# Substitutions in a nanobody designed against D-aminoacyl-tRNA deacylase

The target was D-aminoacyl-tRNA deacylase from a Deltaproteobacteria bacterium: MRVLLQRVCSASVEVEGKMLSEISRGLLLFVGITHQDDPGIANQLAKKCAQLRIFEDEQQRQHQCSALDLNLEALVVSQFTLYGNTNKGRRPGFDQSAPPQKAETLYETFIECLRNTGLRCASGKFRAEMKVSLINEGPVTYLLEKENKTS

The starting nanobody, numbered sequentially like the target, was: QVQLQESGGGLVQAGGSLRLSCAASERTISNYSVGWFRQAPGREREFLAQIRGRRDKTYYAESVKDRTTISRDNAKNTVYLEMNNLNADDTGIYFCAAGRTAFTTSENDYDYWGQGTQVTVSS

The two are predicted to dock like this:
């Protein structure tokens, strides 16, 4: 499972010209699912996202607080292209991305695990064409990855 | 586990007003974002309004924002929806829903749903 985490002043998702979901200050999380992923991986990454200390405290000291410590919000967007292979020619390959049914199930599991930490989160629409708007604060961007071995 | 019950539906004259209630049976509803949705016969369920958890910040669907108010009474553990100037297109089943979410119009972001209350607008 790959999560591209961005620290944002705001983020939103629009589908078919209509606002679907929006957050103020918090985390924008793009989530990609691979074939060997399971609910345990989803839970580990969700906890890590909620607890990652990347926000200033009340004394403006850098990287003292998590989104969870500050009662911030998250916006979770499915992004299968995080498993895009760009190493062979100009056309990306997606052999490492899980099938749609497995990807949707684990994407929803990740959101549930994230909510179980106490972090409020809204989501995009799985496999929809989405317009994602964000203001990255910093900038701060992390790629978080956890994978099971294939054998 | 949050149980939600809508009330205040029924028959309303066109041009009239309604006030729906969404009562939570357990836990303080103030920690949840609460949304109102409606479903007209043969149509998909549509978002009407949300009140944000831990805040009184409110959001409205563009189609109803000028005649609709969502509010919360934490002492009664209840969320209200008021709509004015009703017309036949407002006929349908009205649902409240609660979720551990930010602003969203997506049904999938709400964990708990009431059974719905019928509103019928007569001319």
């Amino acid at each position: 499972m790959r999560v591209l985490l961005q620290r944002v002043c705001s983020a939103s998702v629009e589908v078919e010209g209509k606002m679907l979901s929006e957050i103020s200050r918090g985390l924008l999380l793009f989530v990609g699912i691979t074939h060997q992923d399971d609910p345990g991986i989803a839970n580990q990454l969700a906890k890590k996202c909620a607890q990652l200390r990347i926000f200033e405290d009340e004394q403006q000291r850098q990287h003292q607080c998590s989104a969870l410590d500050l009662n911030l919000e998250a916006l979770v967007v499915s992004q299968f292209t995080l498993y895009g292979n760009t190493n062979k020619g100009r056309r990306p390959g997606f052999d490492q991305s899980a099938p749609p049914q497995k990807a949707e199930t684990l994407y929803e599991t990740f959101i549930e695990c994230l909510r179980n930490t106490g972090l409020r989160c809204a989501s995009g629409k799985f496999r929809a064409e989405m317009k994602v708007s964000l203001i990255n604060e910093g900038p701060v961007t992390y790629l978080l990855e956890k994978e099971n071995k294939t054998s | 586990q949050v149980q939600l019950q809508e009330s205040g539906g029924g028959l309303v004259q066109a041009g009239g007003s309604l006030r729906l209630s969404c009562a939570a049976s357990e836990r303080t509803i103030s920690n949840y974002s609460v949304g109102w949705f409606r479903q007209a016969p043969g149509r998909e369920r549509e978002f009407l309004a949300q009140i944000r958890g831990r805040r009184d910040k409110t959001y409205y669907a563009e189609s109803v924002k000028d005649r609709t108010t969502i509010s919360r009474d934490n002492a009664k553990n209840t969320v209200y929806l008021e709509m004015n100037n009703l017309n036949a297109d407002d006929t349908g089943i009205y649902f409240c829903a609660a979720g551990r979410t930010a602003f969203t119009t997506s049904e999938n972001d709400y964990d708990y749903w009431g059974q719905g209350t019928q509103v019928t607008v007569s001319s």

Every structure and outcome here came from computation, not from experiment.

## Round 1: R52I + S106R

We began with two binder residues: R52 in CDR2, salt-bridged to target E73, and S106 in CDR3, resting against target L20. The pair of substitutions came out behind in the prediction. R106 reached target E108 and S123, but I52 made no lasting contact. Perhaps the new interactions could not repay the lost salt bridge.

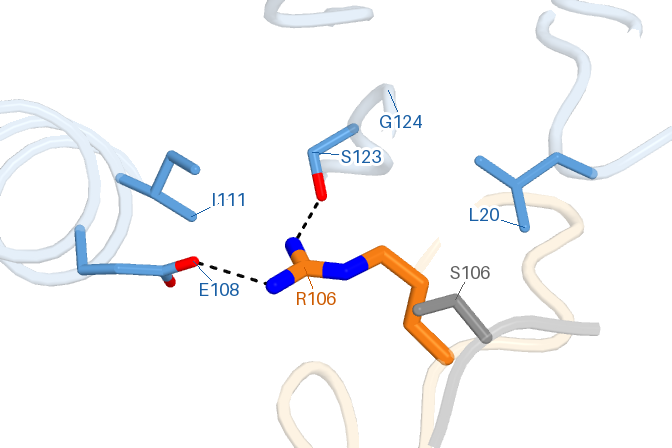
S106R near target L20, E108 and S123, with the old side chain gray, the new one orange and target residues blue. Here and below, any dashes link polar atoms that lie close in one sampled model; a bond that most other predictions lack is treated as absent in the text.

## Round 2: R100Y

The binder's R100, in CDR3, formed a salt bridge with target E112 and hydrogen bonds with R115, N116 and C121. Tyrosine made a far poorer predicted binder. The model could not place it reliably, so we can only suspect that a rigid, neutral ring was no substitute for arginine's reach and charge.

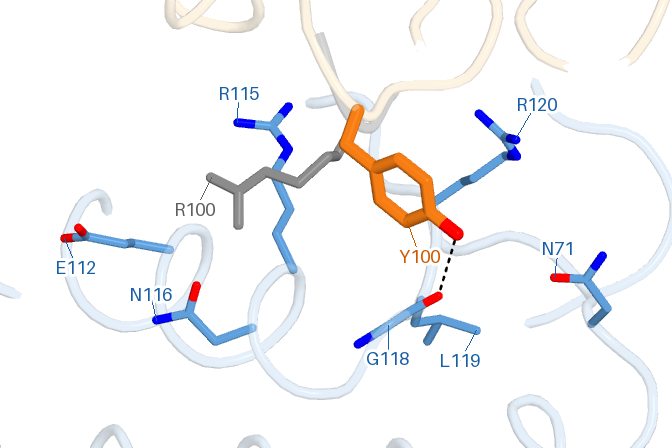
R100Y with target E112, R115 and N116.

## Round 3: R55D

R55, in the binder's CDR2, had no persistent contact with the target. Reversing its charge was predicted to boost binding, and this design became the current lead. D55 had no persistent contact either, so contacts did not explain the gain, though less positive charge on an arginine-rich loop may have helped.

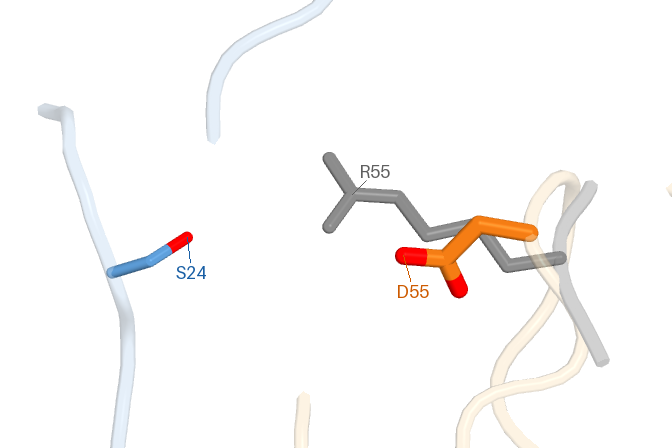
R55D with target S24.

## Round 4: R54S + D109E

Next door, binder R54 hydrogen-bonded to target N71 and lay against R120, positive beside positive. In CDR3, D109 bridged to target R115, packed on A122 and hydrogen-bonded to S123. The double substitution ranked higher and was carried forward as the current lead.

S54 hydrogen-bonded to target E73 and packed against E73 and R120. E109 held on to target A122 and S123 but let go of R115. Binder K57 and Y59 engaged target E22, while binder R100 lost its E112 and R115 contacts. Relief of repulsion was a plausible reason, but neither substitution could be credited alone.

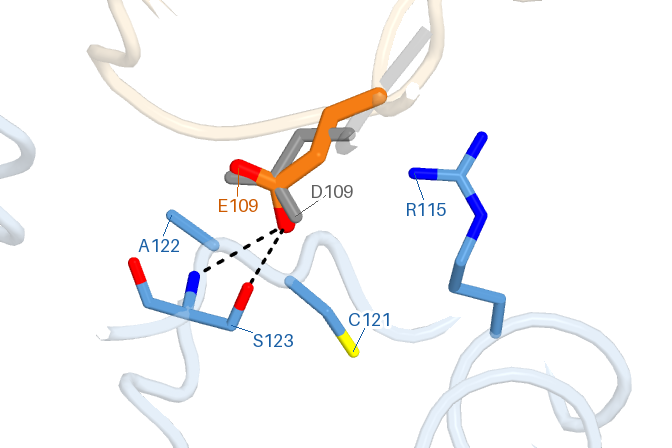
D109E with target R115, A122 and S123.

## Round 5: T104A + D111F

In the binder's CDR3, T104 only grazed target L20 and S21, while D111 now formed a salt bridge with the target's helical R115. Changing both was predicted to weaken binding greatly. A104 remained marginal, and F111 simply packed against that arginine. Losing the charge pair was a likely cost, although the alanine may have contributed.

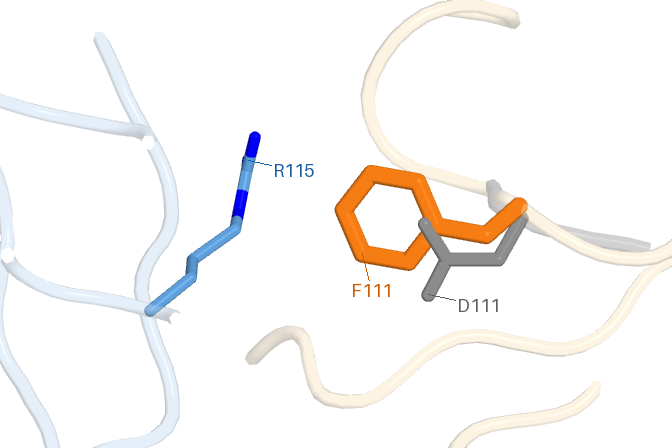
D111F with target R115.

## Round 6: R52H + G53S

Back in CDR2, binder R52 paired with target E73, and G53 brushed target R120. This variant ranked much lower than the current lead. H52 managed a hydrogen bond to E73, and S53 added little. Binder N31 lost its bond to target R120, and S54 lost E73. Either a shorter, mostly neutral histidine or the loss of glycine's flexibility could have unsettled the loop.

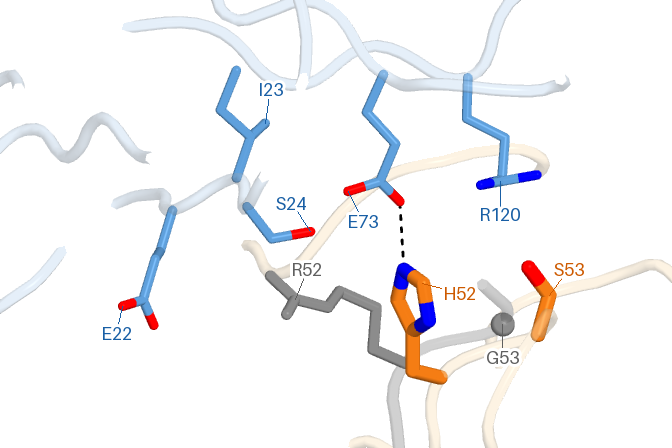
R52H + G53S with target E73 and R120.

## Round 7: Y59N

The binder's Y59, also in CDR2, both packed against target E22 and hydrogen-bonded to it. Asparagine came out far behind in the prediction. It hardly reached E22, which suggested that polarity was not enough without tyrosine's length and flat ring.

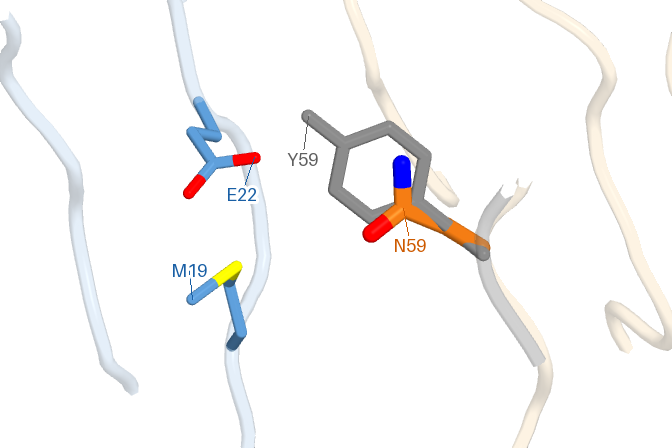
Y59N with target M19 and E22.

## Round 8: T101H

In CDR3, binder T101 hydrogen-bonded to the backbone of C121, on a target strand. Histidine was predicted to diminish binding. It only skimmed target R120 and C121, and the bond was gone, as were binder R100's bond to target G118 and A102's packing on target I23. The ring probably fitted poorly where a small hydroxyl had sat.

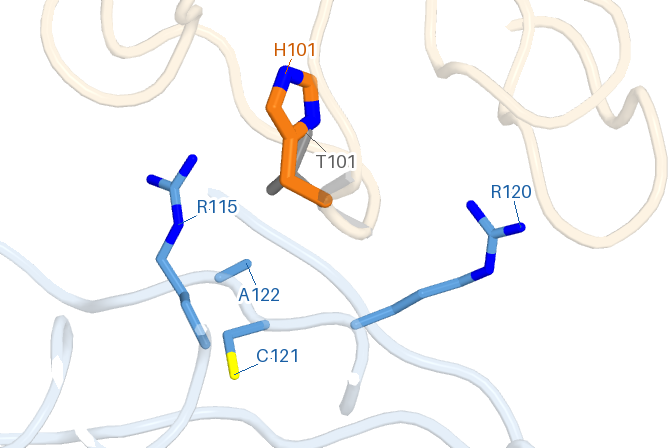
T101H with target R115, R120 and C121.

## Round 9: A102G

The neighboring binder residue, A102, packed against target I23 and E73 and shared a backbone hydrogen bond with C121. Glycine left predicted binding about the same, and the current lead stayed. G102 touched the site only lightly, but binder R100 picked up a backbone bond to target C121 and R52 packed on target S24, possibly compensating.

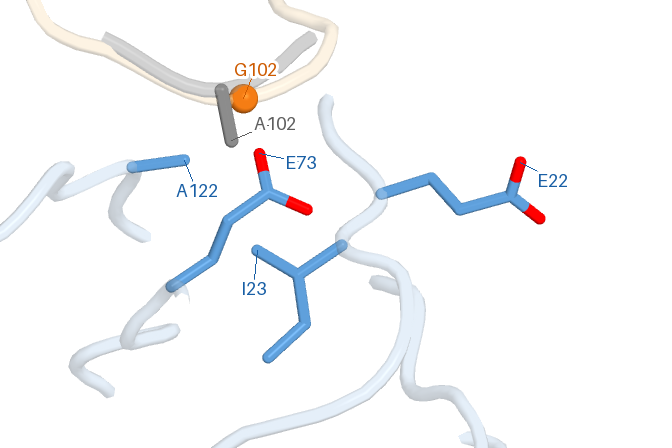
A102G with target I23 and E73.

## Round 10: S106W

Binder S106 by now made only glancing contact with target L20. With tryptophan there, the design was a much poorer predicted binder. W106 did pack against target L20 and K125, so the contacts did not account for the drop. Its bulk may have strained CDR3.

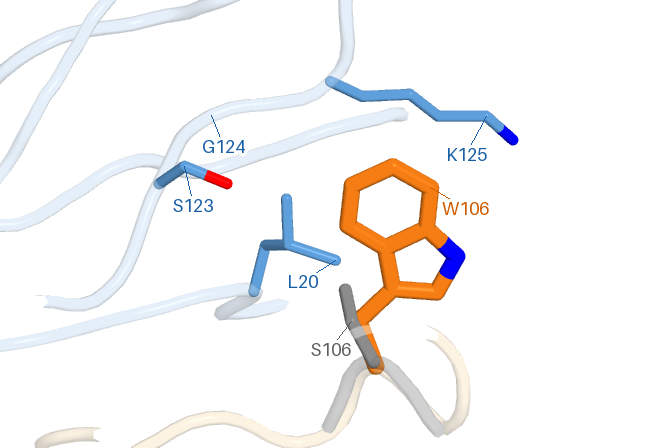
S106W with target L20 and K125.

## Round 11: T101N + T104N

This round replaced both the binder threonine bonded to target C121 and the one grazing L20 and S21. The result ranked far lower. N104 packed on target S21 and bonded to the S123 backbone, but N101 lost the C121 bond. Binder E109 also lost target A122 and the S123 backbone, suggesting that N104 competed for that spot.

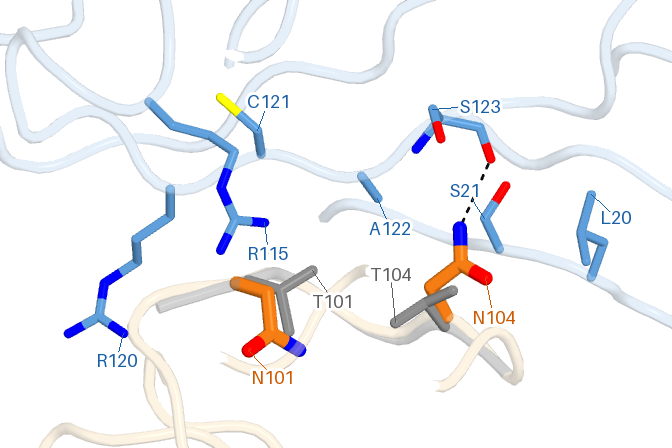
T101N + T104N with target S21, C121 and S123.

## Round 12: T101N

We then saw the binder's T101, with its bond to target C121, replaced alone. This was predicted to weaken binding, though less than the pair had, implying that T104N carried its own cost. Like histidine, asparagine missed the backbone bond, so threonine's particular geometry seemed to matter.

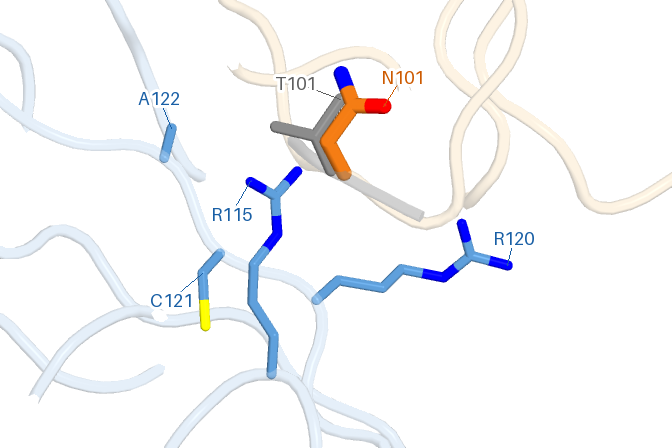
T101N with target R115, R120 and C121.

## Round 13: N108S

N108, in the binder's CDR3, had no steady partner on the target. Serine ranked about level with the current lead and was not kept. It found no partner either, consistent with a position outside the interface.

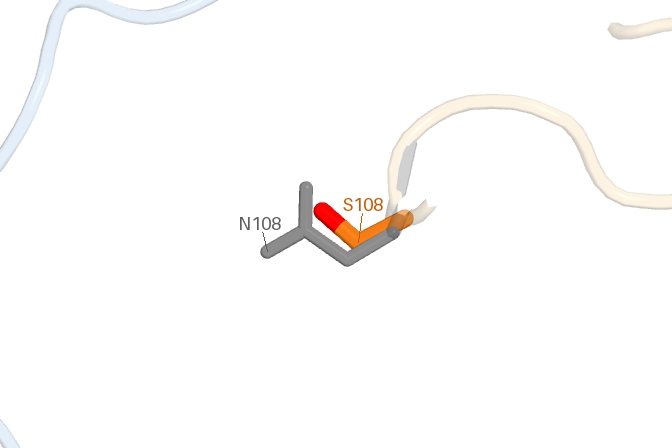
N108S, with no target residue near enough to draw.

## Round 14: T104V

Here binder T104, lightly touching target L20 and S21, exchanged its hydroxyl for a methyl. Valine came out behind in the prediction. It packed on target A122, while binder E109 lost that same contact. As with asparagine, a new contact at this position may have come at the glutamate's expense.

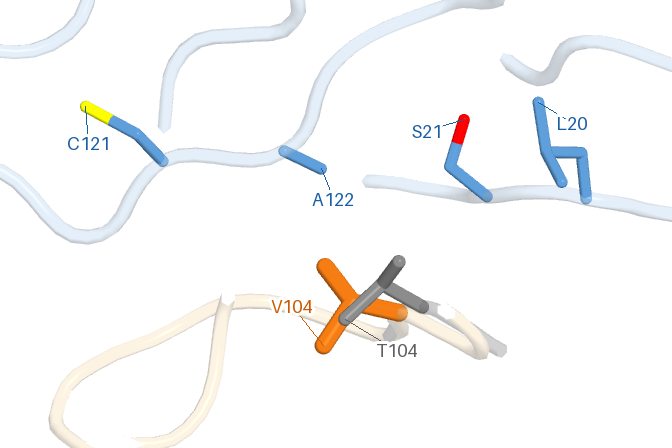
T104V with target L20, S21 and A122.

## Round 15: R52G + E109D

Binder R52 was salt-bridged to target E73, and E109 held target A122 and S123. Together the substitutions were predicted to diminish binding. D109 kept those contacts and regained the bridge to target R115, and binder R100 recovered target E112. But G52 had no stable contact, and binder S54 lost E73 too. Releasing target E73 was the likelier cost, though it was not isolated.

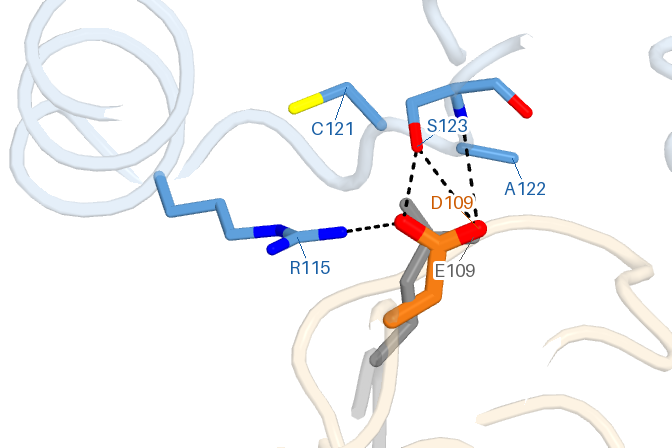
E109D with target R115, A122 and S123.

## Round 16: N31Q + A102W

In CDR1, binder N31 made a backbone hydrogen bond to target R120, while A102 sat against target I23, E73 and C121. This design ranked far below the current lead. Q31 lost its contact. W102 packed broadly but gave up the C121 backbone bond, and binder S54 lost target E73 and R120. The large ring may have crowded out CDR2, although the glutamine's share was unknown.

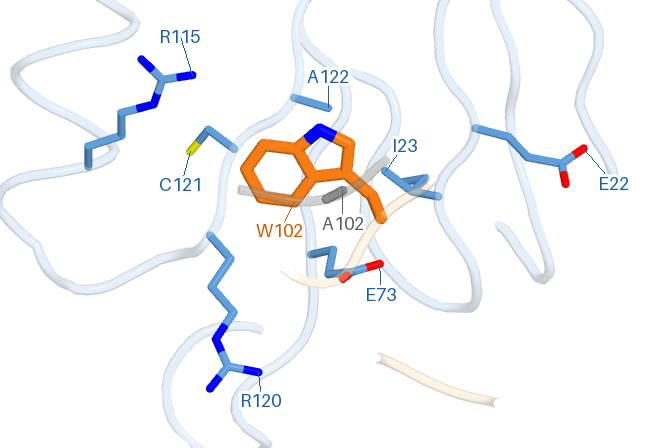
A102W with target I23, E73, R120 and C121.

## What this target wants from a binder

The best design came from round 4 and carried R54S + R55D + D109E. It was a far better predicted binder than the start, with a confidently modelled interface: QVQLQESGGGLVQAGGSLRLSCAASERTISNYSVGWFRQAPGREREFLAQIRGSDDKTYYAESVKDRTTISRDNAKNTVYLEMNNLNADDTGIYFCAAGRTAFTTSENEYDYWGQGTQVTVSS

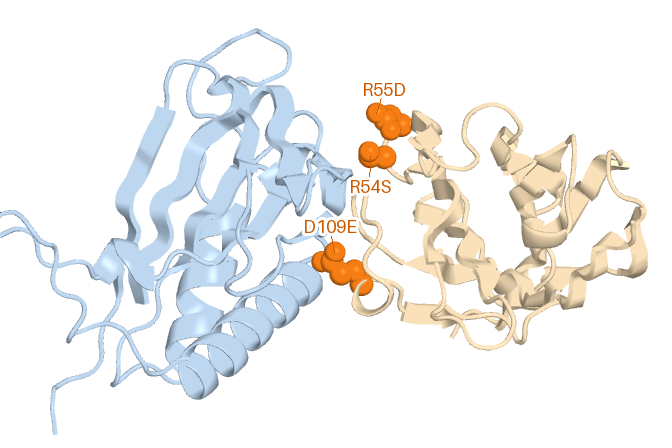
The final complex, target pale blue and binder pale orange, with side chains changed from the start as orange spheres.

The predictions favored a CDR3 that hydrogen-bonded to the backbone of the target's strands. Binder T101 and A102 bonded to target C121, T105 to L20, and E109 to S123. Binder F103 bonded to target E22 and packed across M19, S21 and E22, though it was never varied. The preferred side chains were threonine at 101 and 104, and something small at 102 and 106.

Around that core, the predictions favored complementary charge: binder R52 for target E73, K57 with the long, polar Y59 for target E22, and D111 for target R115. Support for R52 and D111 came only from paired substitutions, and K57 went untested. The best design also had a small polar residue at binder position 54, beside target R120, and an acidic one at 55.

The predictions disfavored removing those tested salt bridges, shortening binder Y59, or putting large rings into CDR3, including in place of R100. New contacts often came with a lower rank, especially where existing hydrogen bonds were lost.